# A minibinder against an Escherichia coli aminotransferase domain

A tryptophan on a loop just past a helix is the most distinctive residue of this site, which also includes a strand and proline-containing loops. The target is an aminotransferase class I/class II large domain-containing protein from Escherichia coli, and the binder has 68 residues.

Target sequence: MLREQIARLMLDSGSVVTADDIIITSGCHNSMSLALMAVCKPGDIVAVESPCYYGSMQMLRGMGVKVIEIPTDPETGISVEALELALEQWPIKGIILVPNCNNPLGFIMPDARKRAVLSLAQRHDIVIFEDDVYGELATEYPRPRTIHSWDIDGRVLLCGSFSSSKVLHLACAWAGSHRGAITINCCI

Starting binder: MRVLELMREFLRRFPGYRVEYRDNIVTVYDPSGKAVMIHGLAFADDLDPEDRDGVLRMFEYVLEKRRQ

All structures and effects described here come from computation, and none has been checked by experiment. Substitutions are always in the binder, and each variant is compared with the parent sequence, the best design up to that point.

In the starting model, the binder's third strand runs along target residues 69 to 74, and the loop after it reaches target M57 and R61. The binder's second helix lies against target W90 and the helix preceding it.

## The binder loops and second helix

In D46Y + V55F, the original aspartate forms a salt bridge with target R61, and the valine only grazes target W90. The pair is predicted to be strongly deleterious, and no reliable binding mode emerges. Loss of the charge pair or crowding by the aromatic rings could be responsible.

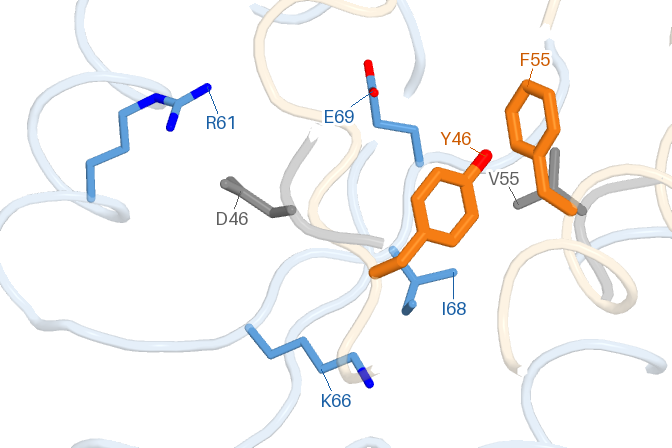
D46Y + V55F overlaid on the parent pose near target R61, K66, I68 and E69, with old side chains gray, new ones orange and target residues blue. Each close-up shows one of several predicted models, with close polar atoms joined by dashes; the text counts only contacts that most of the models share.

K34P + A42P replaces a lysine paired with target E75 and an alanine that rests on target M57 and hydrogen-bonds through its backbone to target R61. The predicted effect is severely deleterious, leaving the binder without a defined position. Proline restricts backbone geometry and may distort the loops at either end of the third strand.

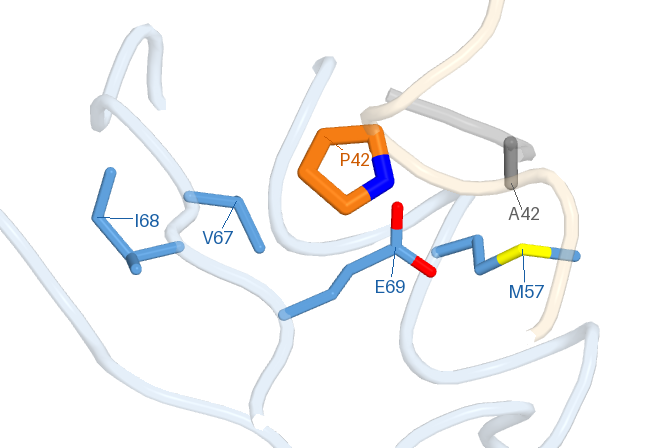
A42P overlaid on the parent pose, with target M57, V67, I68 and E69.

I25S + D51S + G54A alters an isoleucine lying against target P51 and a glycine at the margin of target Q89 and W90. It also replaces binder D51, which forms a salt bridge with target K66 and both touches and hydrogen-bonds to W90. This variant is predicted to be highly deleterious and cannot be placed with confidence. Serine lacks both the isoleucine's nonpolar bulk and the aspartate's charge, and either loss may matter.

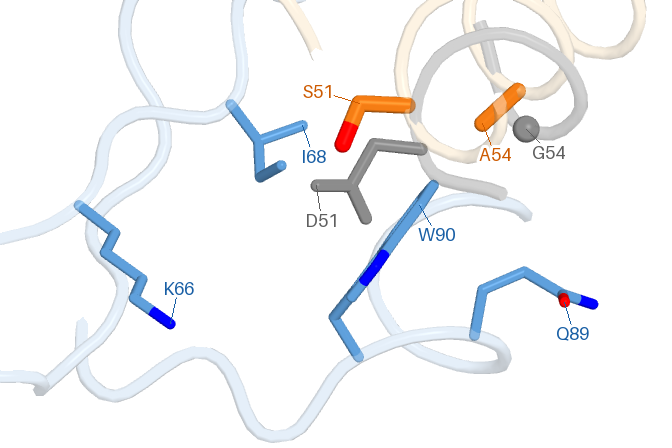
D51S + G54A beside target K66, I68, Q89 and W90.

## The third strand and the following loop

Binder F43 lies against target M57, R61, V67 and E69, with a backbone hydrogen bond to E69. F43R + D46E replaces this ring and lengthens the aspartate paired with R61. A strongly deleterious effect is predicted, with no dependable model of the complex. Arginine would bring positive charge close to target R61, a plausible source of repulsion.

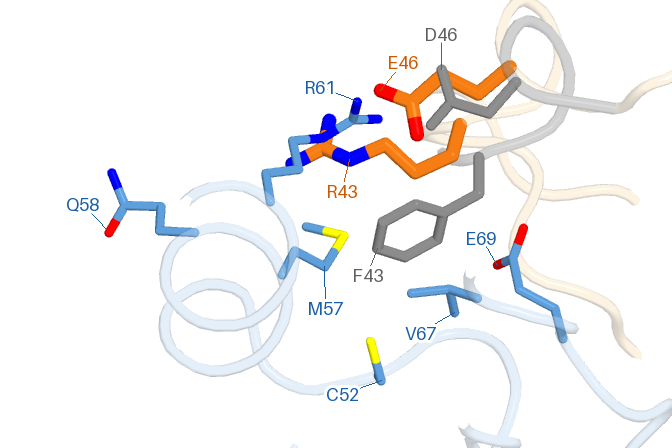
F43R + D46E overlaid on the parent pose, with target M57, R61, V67 and E69.

H39S + L41K changes a histidine that contacts target S50, E69 and P71 and hydrogen-bonds to the E69 backbone, along with a leucine that brushes E69. The combination is predicted to be severely deleterious, and the binder's placement becomes uncertain. Serine is probably too small to fill the histidine's space, although the lysine may also contribute.

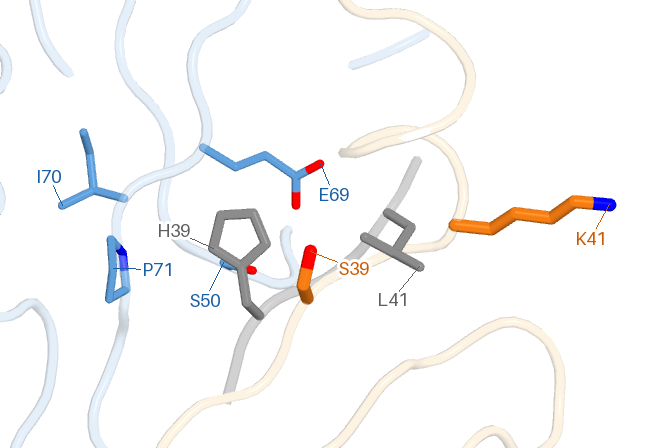
H39S + L41K near target S50, E69, I70 and P71.

F43L + E50F + F59E affects the ring beside target M57 and R61, a glutamate with no stable target contact, and a phenylalanine resting on target P71. The prediction is again highly deleterious, and no convincing interface forms. Leucine offers less surface than the ring at 43, and glutamate at 59 may place a charge in nonpolar surroundings.

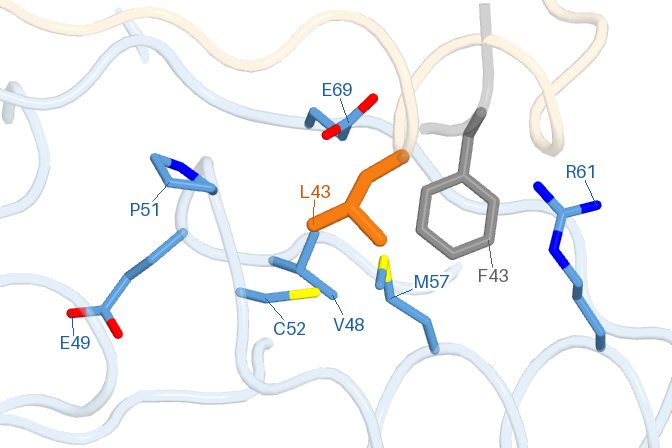
F43L overlaid on the parent pose, with target P51, M57, R61 and E69.

## Contacts around target W90 and P71

H39A + D51F removes the histidine's contacts with target S50, E69 and P71 and the aspartate's polar bonds to target K66 and W90. It is predicted to be deleterious, though the complex remains defined. Binder A39 only skims target S50 and P51, while binder F51 spreads across target I45, K66, V67, I68 and W90.

Elsewhere, binder E50 gains a hydrogen bond to target W90, and binder F43 and M58 reach target Y54 and I68, respectively. Binder I25 leaves target P51, and binder A42 and F43 lose target R61. The added contacts apparently do not make up for those lost.

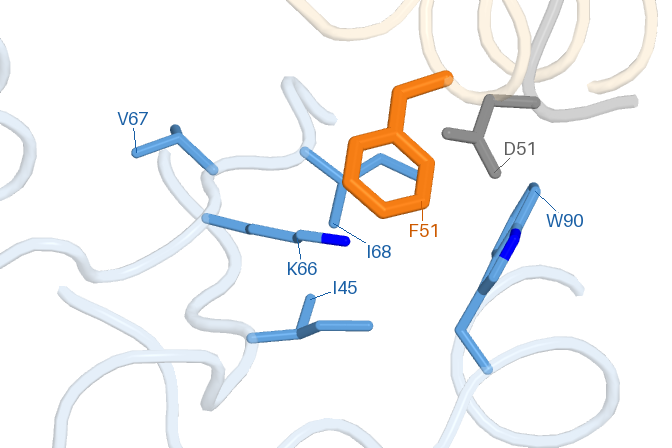
D51F among target I45, K66, V67, I68 and W90.

A42Q + D51Y + F59T replaces the alanine on target M57 and R61, the aspartate between target K66 and W90, and the ring on target P71. This set is predicted to be strongly deleterious, with no clear binding mode. Losing the salt bridge to K66 is one possible cause, but the simultaneous changes prevent attribution.

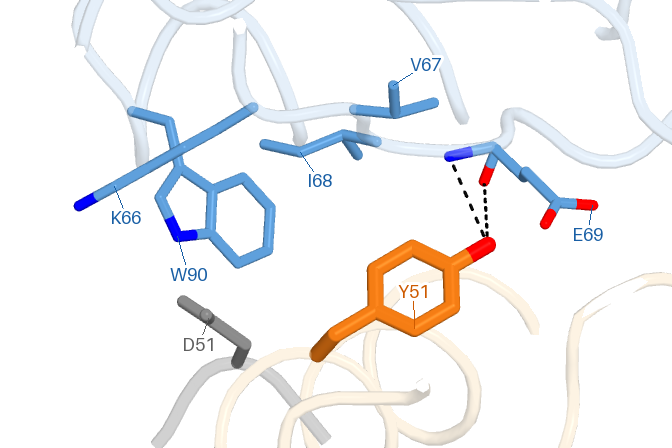
D51Y beside target K66, V67, I68, E69 and W90.

In L41V + M58L + F59Y, the original leucine lightly touches target E69 and the phenylalanine meets target P71. The methionine fits among target I70, P71, A82, A86 and W90. Although chemically conservative, the substitutions are predicted to be severely deleterious and yield no trustworthy complex. Branched leucine may fit this hollow less well than flexible methionine, or the added hydroxyl at 59 may be poorly accommodated.

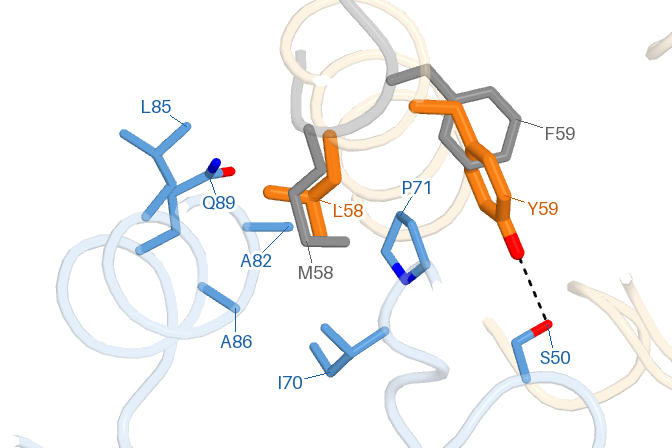
M58L + F59Y near target I70, P71, A82, L85 and A86.

I38T + F43Y + F59I changes an isoleucine that contacts target P51, T72, P74 and L105 and pairs its backbone with T72. It also changes the rings lying against target M57, R61, V67 and E69 (position 43) and target P71 (position 59). The variant is predicted to be beneficial and becomes the parent sequence.

Binder T38 keeps the backbone pairing and the P74 contact, and adds hydrogen bonds to the backbones of target S50 and T72. Binder Y43 retains M57 and R61 but not V67 or E69, binder I59 only grazes P71, and binder A42 loses its bond to R61. Threonine keeps a strand-favoring branched shape while offering a hydroxyl to the target backbone, which may explain the gain, though its effect is not isolated.

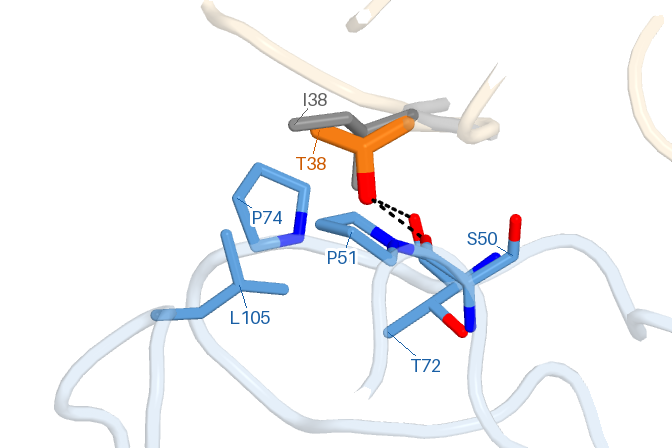
I38T with target S50, P51, T72, P74 and L105.

## The periphery of the interface

M7L + R66H replaces a first-helix methionine with no steady target contact and an arginine that forms a salt bridge with target D73. The predicted effect is beneficial, and both substitutions are carried forward. Neither new residue makes a lasting contact with the target, so the interface does not explain the gain.

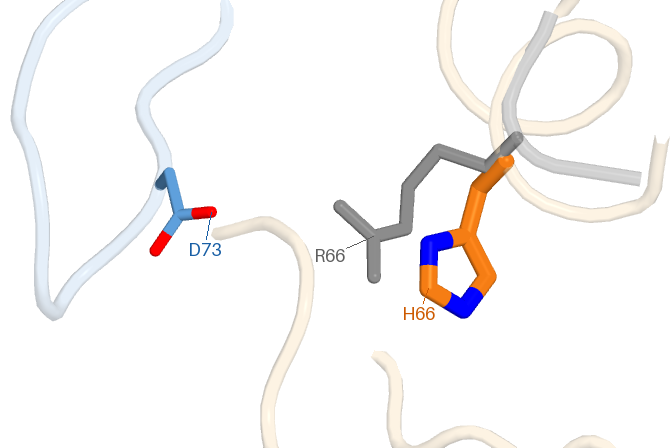
R66H near target D73.

A35S + V36P alters residues that lightly touch target D73 and P74, with the valine also grazing target T72. This pair is predicted to be highly deleterious, and the binder no longer settles in a reliable position. Proline lacks a backbone NH and may disrupt the third strand just ahead of its pairing with the target.

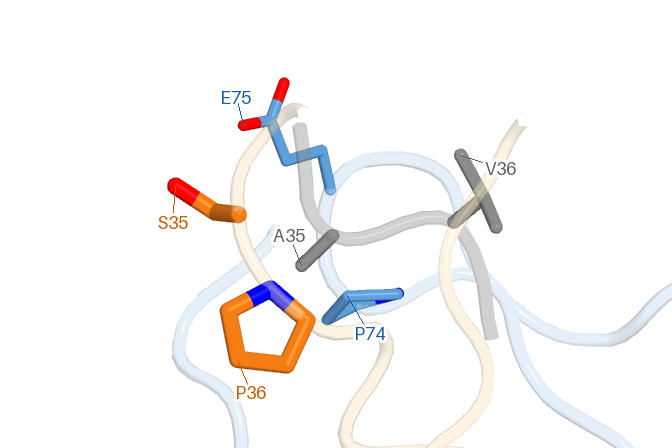
A35S + V36P overlaid on the parent pose, with target P74 and E75.

M1G + L6R changes residues near the binder's N terminus, neither in steady contact with the target. It is predicted to be beneficial and joins the parent sequence. The new residues also make no stable contact, but binder Y43 now touches target V67 and hydrogen-bonds to its backbone, while binder D46 loses its salt bridge with target R61. Any effect on the interface is presumably indirect.

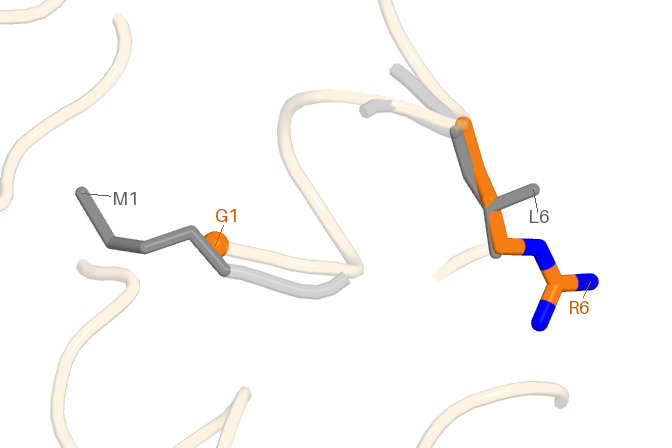
M1G + L6R, with no target residue close enough to be drawn.

## The second helix and the strand–loop segment

L47W + G54T enlarges a leucine at the edge of target V67 and a glycine that brushes target Q89 and W90. The prediction is deleterious. Binder W47 only skims target E69, while binder T54 presses against W90. Binder D46 regains target R61 and binder I59 sits closer to target P71, but binder Y43 loses V67 and binder D51 loses its hydrogen bond to W90. The extra bulk may displace these better-placed neighbors.

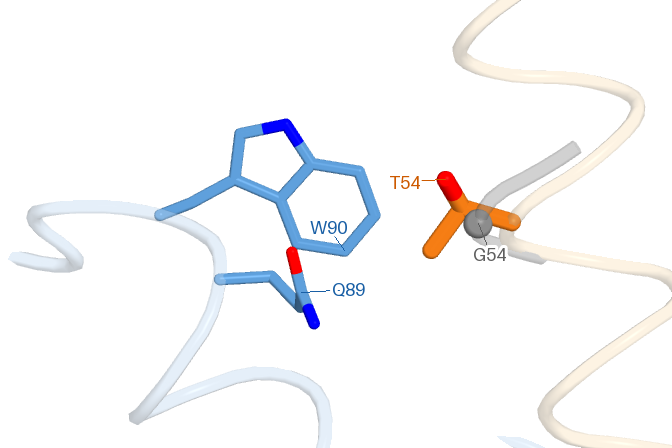
G54T beside target Q89 and W90.

A35P + M58Y + Y61P replaces the alanine near target D73 and P74, the methionine now enclosed by target I70, P71, A82, L85, A86 and W90, and a tyrosine on target E81 and L85. A severely deleterious effect is predicted, without a credible bound arrangement. Proline probably disturbs the second helix, and tyrosine may be too large for the methionine's hollow.

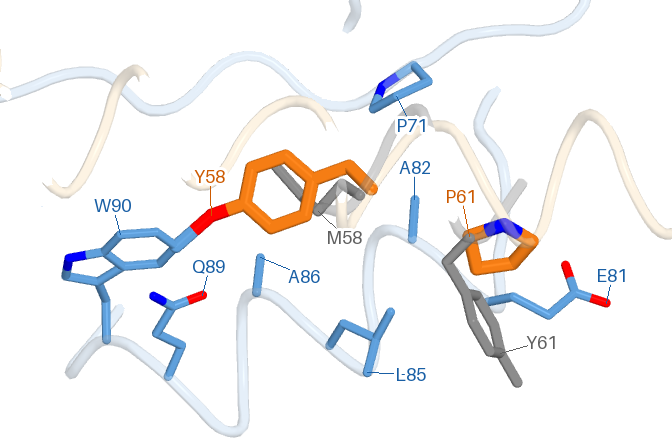
M58Y + Y61P with target P71, E81, A82, L85, A86 and W90.

T38I + Y43F restores the starting residues in place of the threonine bonded to the target S50 and T72 backbones and the tyrosine bonded to the target V67 backbone. The reversion is predicted to be deleterious. Binder I38 recovers target P51 and L105, and the backbone bonds from binder F43 to target E69 and binder A42 to target R61 return. The hydrogen bonds of the replaced side chains disappear, suggesting that at least one of the hydroxyls is worth more than the recovered contacts.

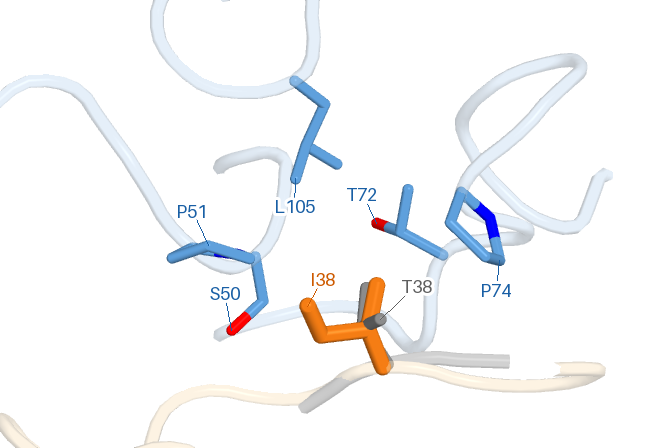
T38I with target S50, P51, T72, P74 and L105.

D51N + Y61L + V62I alters the aspartate bound to target K66 and W90, the tyrosine on target E81 and L85, and a valine resting on target P71. The variant is predicted to be strongly deleterious, and its position on the target is unresolved. Asparagine cannot form the salt bridge, but the changed nonpolar shapes at 61 and 62 could also be responsible.

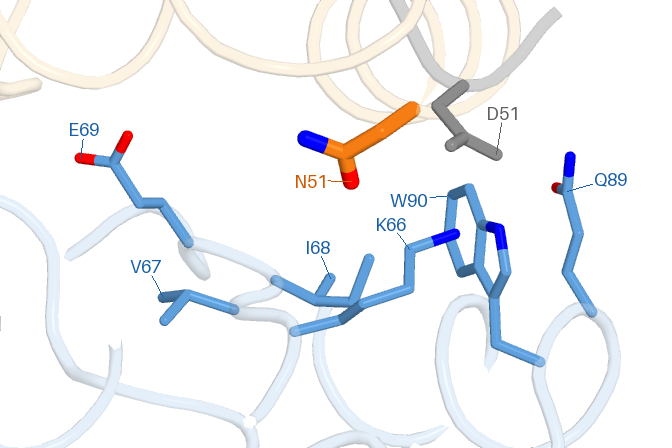
D51N near target K66, I68, Q89 and W90.

## What the target favors

The best design carries M1G + L6R + M7L + I38T + F43Y + F59I + R66H. It is predicted to be a large improvement on the start, with a confidently modelled interface.

Final binder: GRVLERLREFLRRFPGYRVEYRDNIVTVYDPSGKAVMTHGLAYADDLDPEDRDGVLRMIEYVLEKHRQ

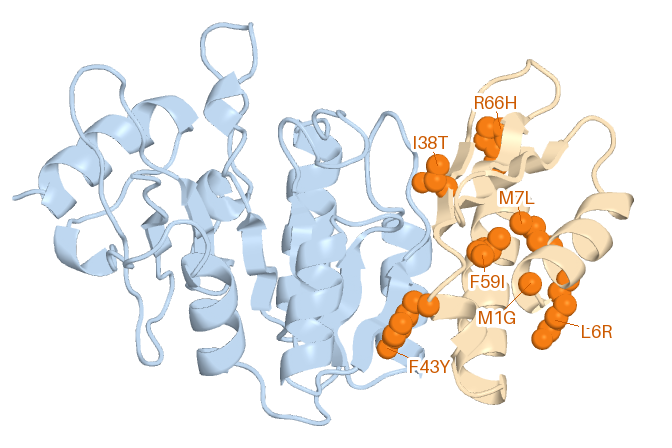
The final complex, with the target pale blue, the binder pale orange and side chains that differ from the start as orange spheres.

Along the binder's third strand, the predictions favor threonine at 38 and histidine at 39, both bonded to the target backbone, and G40 bonded to target S50. Binder I25 and M37 supply nonpolar contact with target P51 and P71, respectively. Position 43 suits an aromatic ring against target M57 and R61, with a hydroxyl that can reach the V67 backbone. Support for T38 and Y43 applies to the pair.

On the second helix, the favored pattern is aspartate at 51 for target K66 and W90, and flexible methionine at 58 in the hollow beside W90. Binder R57 hydrogen-bonds to target Q89, binder Y61 covers target E81 and L85, and binder V62 meets target P71. The peripheral salt bridges to target R61 and D73 appear dispensable.

Because every variant combines substitutions, the cautions for individual positions remain inferences. The predictions argue against prolines in or beside the contacting strand and helix, added bulk at binder 54 or 55, small residues at 39, nonaromatic residues at 43, and replacement of binder D51 or M58.